# Side-chain swaps in a minibinder against YbgC

The starting design is a 63-residue minibinder that lays its first strand along a strand of the target, the acyl-CoA thioesterase YbgC from Haemophilus influenzae. All structures here are computed, and every effect on binding is a prediction rather than a measurement.

Target sequence: MLDNGFSFPVRVYYEDTDAGGVVYHARYLHFFERARTEYLRTLNFTQQTLLEEQQLAFVVKTLAIDYCVAAKLDDLLMVETEVSEVKGATILFEQRLMRNTLMLSKATVKVACVDLGKMKPVAFPKEVKAAFHHLK

Starting design: MELSAEERAALLRALRDEGLEEALERDELRRVAEQNGISNAAGLRVEIHVDDNFRVHVEVTPR

Co-folded model of the target and the binder:
């Protein structure tokens, strides 16, 4: 377990829920994605600068998600994010959606770096890989 | 196609979010829950794989 993982708060709003106040399954992906985006920002990387300067984007290659306990309207949740594996062309994130100490959902997300001109996977920039290695 | 870097990012996110959301909005989650006696889709695992042509593949199982 990484000592310095990233935590990001999420409040559940009406737009996230069905008529019974239960969060739609697809919304969990947004919570997890926002957390990954903000984690990258704390490391001084933004998706826009990678895009503009290097024509690179980070995209999901695989995602596995467990739905353990339903999230509900007005919940204040924390998305806990850590990196478990860094390879040349992929980074593996482990994420949990928490209400206090209760885990509502868990996700394992493999992200690839893609060259948008070629629409092919390429290696992550060295500085990105180094930033995640430093945290491990 | 001549897109700005920002336009390319927006397009790629839209395509991938839409594809992932569409896969989760199929009735597969409810069907698997019902087949396994799970009443509210809690207790399910979803695995999503995006192939080299950016097509989305989804598997739903009880956890």
């Amino acid at each position: 377990m990484l000592d310095n993982g990233f935590s990001f708060p999420v409040r559940v709003y009406y737009e996230d829920t069905d008529a019974g106040g239960v969060v739609y399954h697809a919304r969990y992906l947004h919570f997890f994605e926002r957390a990954r985006t903000e984690y990258l920002r704390t490391l001084n990387f933004t998706q826009q600068t990678l895009l503009e300067e290097q024509q690179l984007a980070f995209v999901v290659k695989t995602l596995a998600i467990d739905y353990c306990v339903a999230a509900k309207l007005d919940d204040l949740l924390m998305v806990e994010t850590e990196v478990s594996e860094v390879k040349g062309a992929t980074i593996l994130f482990e994420q949990r959606l928490m209400r206090n100490t209760l885990m509502l959902s868990k996700a394992t997300v493999k992200v690839a770096c893609v060259d948008l001109g070629k629409m092919k996977p390429v290696a992550f920039p060295k500085e990105v890989k180094a930033a995640f290695h430093h945290l491990k | 196609m001549e897109l700005s870097a920002e336009e390319r990012a927006a397009l790629l996110r839209a395509l991938r979010d839409e594809g992932l959301e569409e896969a989760l909005e199929r009735d597969e989650l409810r069907r698997v829950a019902e087949q396994n006696g799970i009443s509210n889709a809690a207790g399910l695992r979803v695995e999503i794989h995006v192939d080299d042509n950016f097509r989305v593949h989804v598997e739903v199982t009880p956890r």

Binder Gly43, Leu44, Val46, Ile48 and Val50 form backbone hydrogen bonds along target Tyr67, Ile65, Leu63 and Lys61. Binder Arg45 and Asp52 add salt bridges to target Asp66 and Lys61, respectively. Away from the strand, binder Leu29 and Ala41 rest on target His25, and binder Phe54 meets target Met119. Each trial alters the template, meaning the best design so far.

## Trial 1: L20V, L24V, A41I, A42Y

The L20V, L24V, A41I and A42Y variant is expected to bind more strongly than the starting design. Binder Ala42 only grazes the target, whereas Tyr42 lies against target Val22, Tyr28 and Tyr67 through Ala70, hydrogen bonding to Tyr28 and the Val23 backbone. Binder Ile41 adds target Tyr67, Val24 hydrogen bonds through its backbone to target His25, and Val20 reaches target Val60. A ring with a hydroxyl plausibly suits this largely nonpolar patch, though no swap is isolated. All four carry forward.

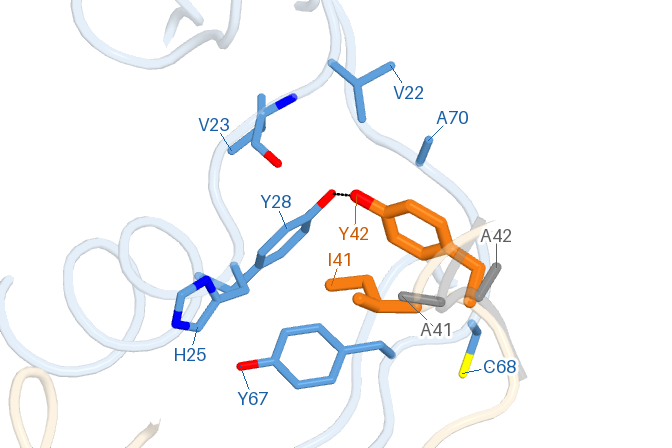
A42Y and A41I near target His25, Tyr28 and Tyr67, with old side chains gray, new ones orange and target residues blue. In every panel, a dashed line is a polar contact in that particular model; the text goes by what most predictions agree on, which may be fewer bonds.

## Trial 2: L11W, D17R, V20L, V46I

Following L11W, D17R, V20L and V46I, predicted binding is greatly reduced. Binder Trp11 spreads from target Met119 onto Val114 and Pro121, and binder Arg17 pairs with target Glu33 in place of the aspartate's salt bridge to target Arg36. Binder Leu20 stays on target Val60. Binder Ile46 keeps its backbone bond to target Ile65 but stops packing against it, which may mean the larger side chain fits poorly. The template stands.

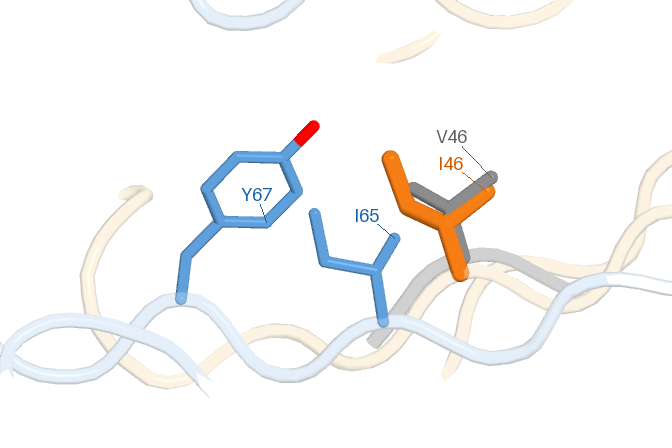
V46I beside target Ile65 and Tyr67.

## Trial 3: E21N, Y42W, H49S, F54Y

In this binder, E21N, Y42W, H49S and F54Y are predicted to reduce binding sharply. No reliable placement emerges, so the new contacts are unknown. In the template, binder Glu21 engages target Leu29 and His30, Phe54 touches target Met119, and His49 makes little contact. Tryptophan is bulkier than binder Tyr42 and lacks its hydroxyl, a possible but unproven cause. None is kept.

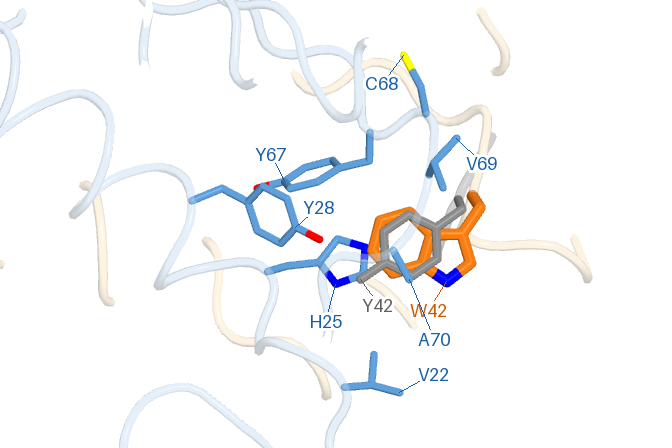
Y42W with target Val22, Tyr28 and Tyr67.

## Trial 4: R8A, L29H, I41H, G43W

The R8A, L29H, I41H and G43W variant is expected to bind far more weakly than the template, and is dropped. The binder shifts, with position 8 moving from target Met119 to Leu51 and both new histidines leaving target His25. Binder Trp43 contacts target Cys68 but lacks the glycine's backbone bond to target Tyr67, suggesting that bulk here disturbs the strand pairing.

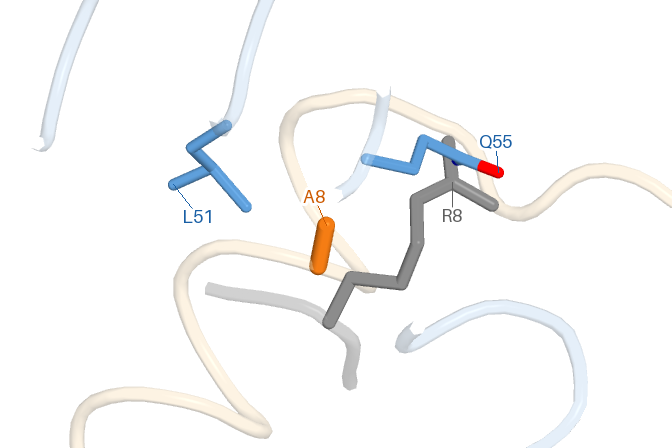
R8A near target Leu51 and Gln55, with the old binder laid onto the new pose.

## Trial 5: S4R, L15Q

Following S4R and L15Q, modelled binding falls steeply. Binder position 4 has no lasting contact before or after, and Gln15 rests on target Val59 as the leucine does. Elsewhere, binder Arg8, Val20 and Glu21 lose their packing on target Met119, Val60 and Leu29, respectively, while other contacts appear. The swapped sites themselves do not explain the drop, and the template is unchanged.

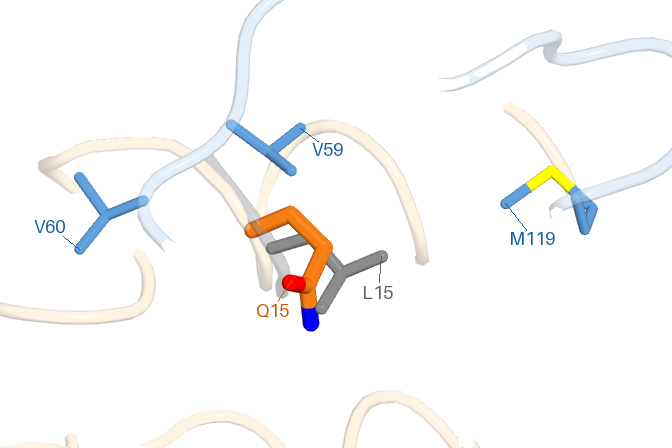
L15Q near target Val59, Val60 and Met119.

## Trial 6: D17G, G19L, V24L, Q35E

In this binder, D17G, G19L, V24L and Q35E reduce predicted binding. Binder Gly17 escapes the like charge of target Glu33 but gives up the salt bridge to target Arg36. Binder Leu24 retains the backbone bond to target His25, while its packing moves to target Leu29. Binder positions 19 and 35 stay off the interface. No single cause stands out, and the set is discarded.

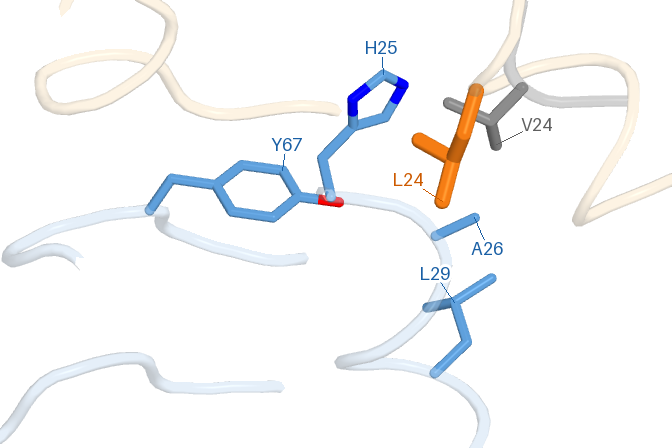
V24L beside target His25, Ala26 and Leu29.

## Trial 7: S4R, A5E, A14L, R30E

The S4R, A5E, A14L and R30E variant is predicted to show stronger binding than the template. None of the replaced residues holds a steady contact. Binder Arg4 now lies on target Met119 and hydrogen bonds to the target Lys118 backbone, while binder Leu14 covers target Val59. Binder Glu5 and Glu30 remain free. Longer side chains may seat the first helix better on this nonpolar surface, and all four swaps enter the template.

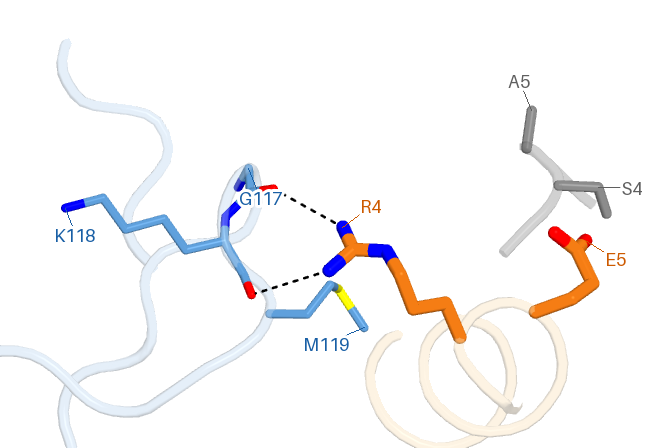
S4R and A5E near target Gly117, Lys118 and Met119, with the old binder laid onto the new pose.

## Trial 8: R4S, E21D, E25A, Y42A

Following R4S, E21D, E25A and Y42A, computed binding is much reduced. Binder Ser4 lets go of target Lys118 and Met119, and binder Ala42 loses the tyrosine's hydrogen bonds, retaining only target Val69. Binder Asp21 still engages target His30, and position 25 remains marginal. Trimming side chains at separate patches probably explains the loss, so far as it can be assigned. The template stays.

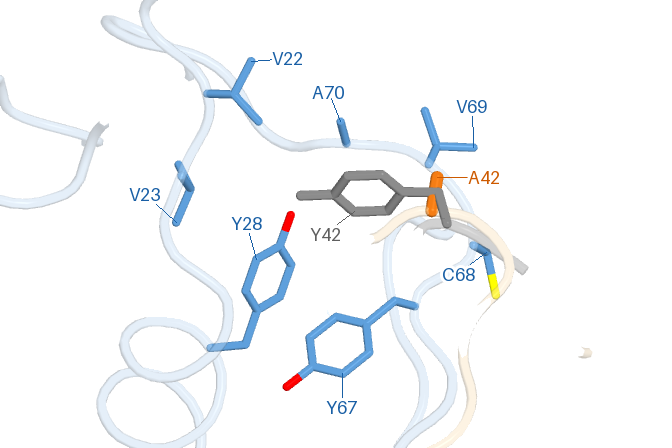
Y42A with target Val23, Tyr28 and Val69.

## Trial 9: V20W, R26N, Y42L

In this binder, V20W, R26N and Y42L are predicted to weaken binding severely, and the complex cannot be modelled with confidence. The swaps remove the charge that binder Arg26 offers target Asp18, strip the ring and hydroxyl from binder position 42, and add bulk near target Leu29 and Val60. Any of these could matter, and none is retained.

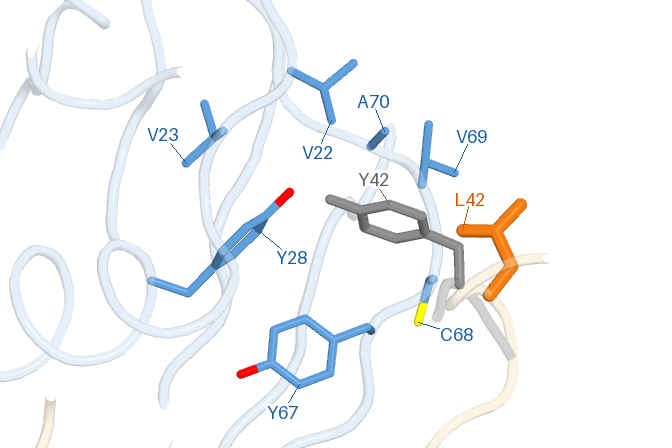
Y42L with target Val22, Tyr28 and Tyr67.

## Trial 10: D17V, E30R, Y42A

The D17V, E30R and Y42A variant is expected to bind far more weakly than the template. Binder Val17 trades a like charge near target Glu33 for packing on target Leu29 and His30, and binder position 30 stays clear. Binder Ala42 again keeps only target Val69, while the first helix loses contacts with target Leu116 and Val59. These losses seem to outweigh the gain, and the variant is set aside.

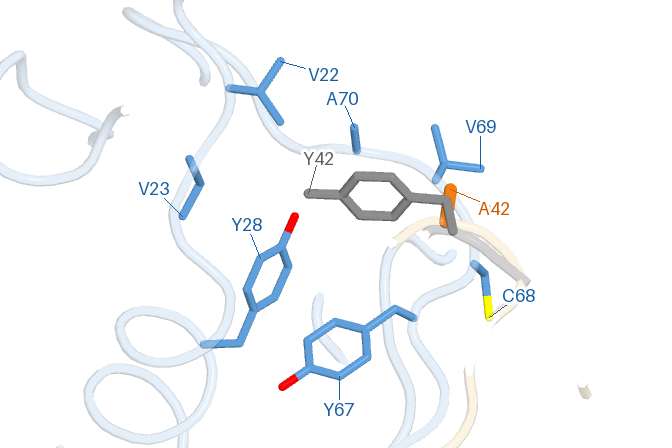
Y42A beside target Tyr28, Cys68 and Val69.

## Trial 11: L15M, V20L, V24L, Y42A

Following L15M, V20L, V24L and Y42A, predicted binding is slightly reduced, so the template holds. Binder Ala42 merely brushes the tyrosine's patch, and Met15 keeps the leucine's contacts. However, binder Leu20 settles on target Val60, Leu24 adds target Ala26 and Leu29, and Ile41 reaches target Tyr28. This extra nonpolar packing may offset much of the missing ring.

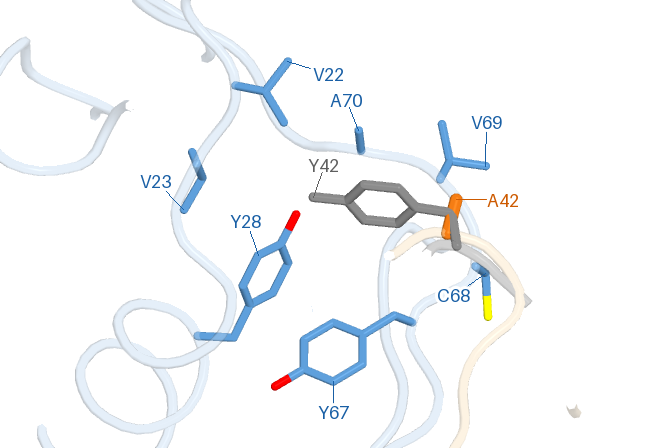
Y42A near target Tyr67, Cys68, Val69 and Ala70.

## Trial 12: L11A, E25K

In this binder, L11A and E25K do not appreciably alter predicted binding. Binder Leu11 lies against target Val59, Leu116 and Met119, and alanine gives up most of that contact. Binder position 25 skims target His25 with either charge. A new hydrogen bond from binder Arg4 to the target Met119 backbone may compensate, or the leucine may contribute little. The variant is not adopted.

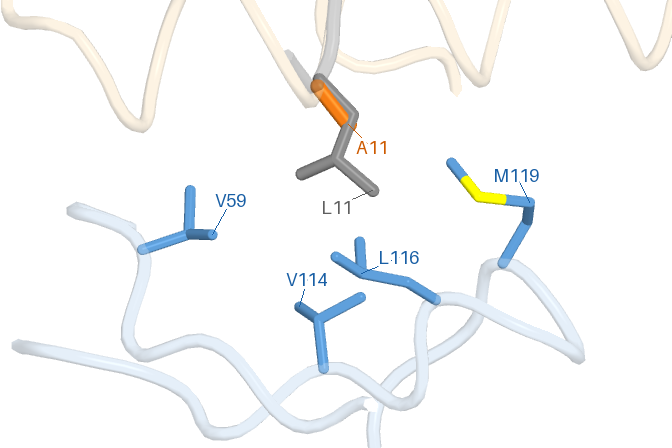
L11A among target Val59, Val114, Leu116 and Met119.

## Trial 13: A9D

The A9D variant is expected to bind on par with the template, which is retained. Neither alanine nor aspartate at binder position 9 holds on to the target, which probably explains why a charge is tolerated. Contacts gained and lost elsewhere have no evident net effect.

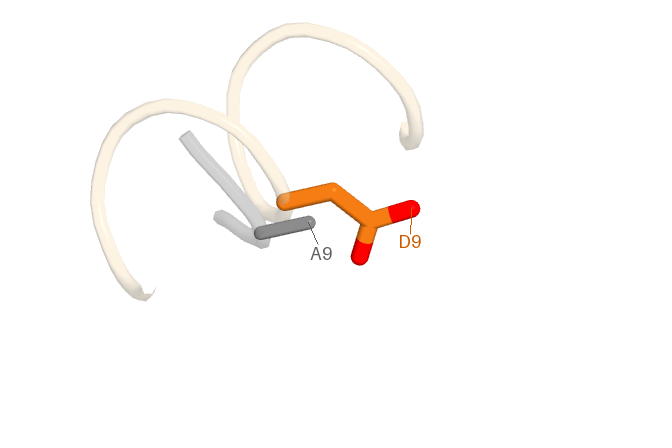
A9D, with no target residue close enough to be drawn.

## Trial 14: L15Q, E25K, F54Y

Following L15Q, E25K and F54Y, modelled binding is slightly enhanced. Binder Tyr54 preserves the phenylalanine's packing on target Val114 and Met119 and adds a hydrogen bond to the Met119 backbone. Binder Gln15 keeps target Ala57 but loses Leu116, and binder Lys25 remains peripheral. The added hydroxyl is a plausible source of the gain, although it is not tested alone. All three swaps carry forward, so the template now includes both swaps of trial 5, whose effect apparently depends on context.

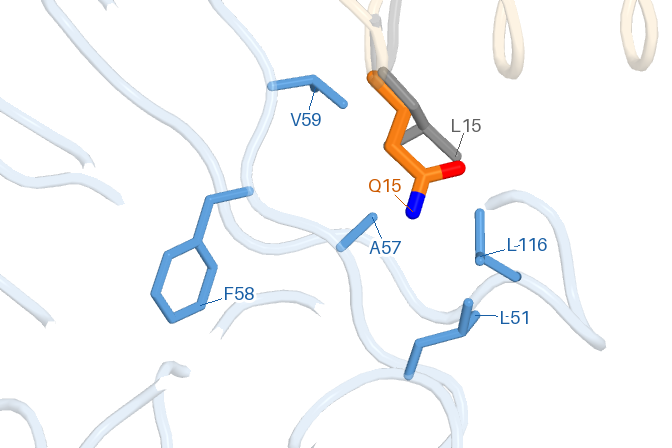
L15Q near target Ala57, Val59 and Leu116.

## Trial 15: E7R

In this binder, E7R gives predicted binding a slight boost and joins the template. Binder Glu7 hardly reaches target Met119, whereas Arg7 hydrogen bonds to its backbone. Arginine is longer and can donate to a backbone carbonyl, which probably accounts for the benefit. Binder Tyr54 also gains a bond to the target Lys120 backbone.

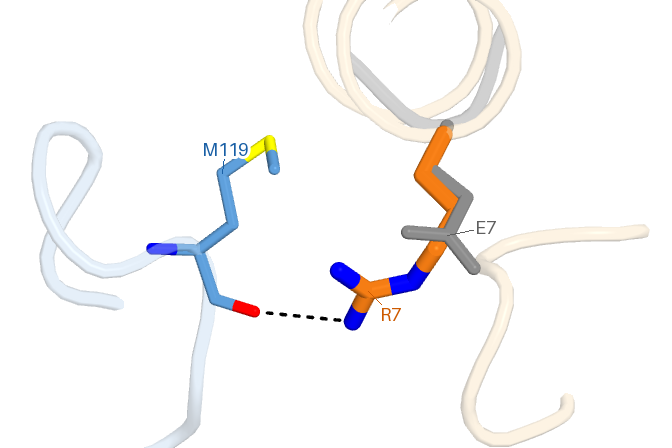
E7R beside target Met119.

## Trial 16: D17G, N40S

The D17G and N40S variant is predicted to bind slightly more strongly than the template, and both swaps are kept. Binder Asp17 sits against target Glu33, while Gly17 makes no lasting contact, nor does either residue at binder position 40. Relief of charge repulsion may help. However, the aspartate is also removed in trials 2, 6 and 10, so any benefit appears easily outweighed.

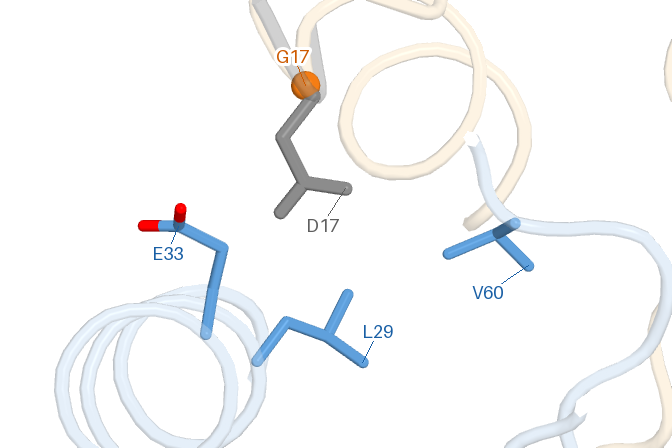
D17G near target Leu29, Glu33 and Val60.

## Trial 17: L14I, I41A, Y42A

Following L14I, I41A and Y42A, computed binding is essentially unaltered, and the template remains. Binder Ile14 stays on target Val59, but Ala41 loosens from target His25 and Tyr67, and Ala42 keeps only target Cys68. Binder Ser40 takes over from Val24 in forming a backbone bond to target His25. The contacts do not fully explain this tolerance, but binder Tyr42 is evidently dispensable in this setting.

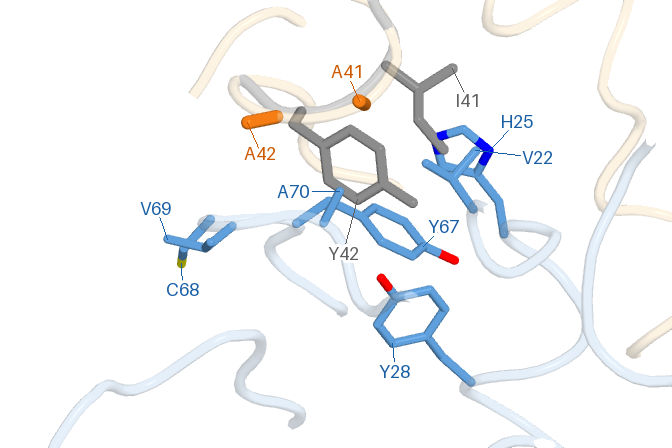
Y42A and I41A near target His25, Tyr28, Tyr67 and Cys68.

## The resulting design

The best design is that of trial 16, which accumulates the swaps of trials 1, 7, 14, 15 and 16. Its interface is modelled with confidence, and its predicted binding is far stronger than that of the starting design.

Final design: MELREERRAALLRLQRGEGVEEAVKRDELERVAEQNGISSIYGLRVEIHVDDNYRVHVEVTPR

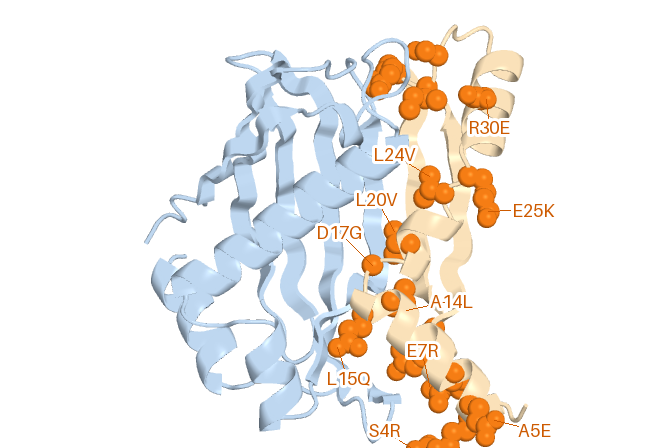
The whole final complex, with the target pale blue, the binder pale orange and side chains that differ from the start as orange spheres.

## What YbgC wants from a binder

The predictions favor a binder strand paired with target Lys61 through Tyr67, flanked by salt bridges from binder Arg45 and Asp52. Small Gly43 and compact Val46 are best preserved in that strand, since the sets that enlarge them fare far worse.

Around target His25, Tyr28 and Tyr67, they favor nonpolar side chains at binder positions 24, 29 and 41, with tyrosine at 42 to combine packing and hydrogen bonding. Alanine at 42 accompanies anything from a large predicted loss to no change. Near target Val59, leucine or isoleucine suits binder position 14. At target Met119, the preferred binder side chains can pack against it or donate a hydrogen bond to the backbone: arginine at 4 and 7, and tyrosine at 54.

Binder positions 9 and 25 tolerate a change of charge, while an acid at 17 lies close to the like charge of target Glu33. The choices to avoid are tryptophan or leucine at binder position 42, histidine at 29 and 41, and extra bulk in the paired strand, with the caution that each is tested only alongside other swaps.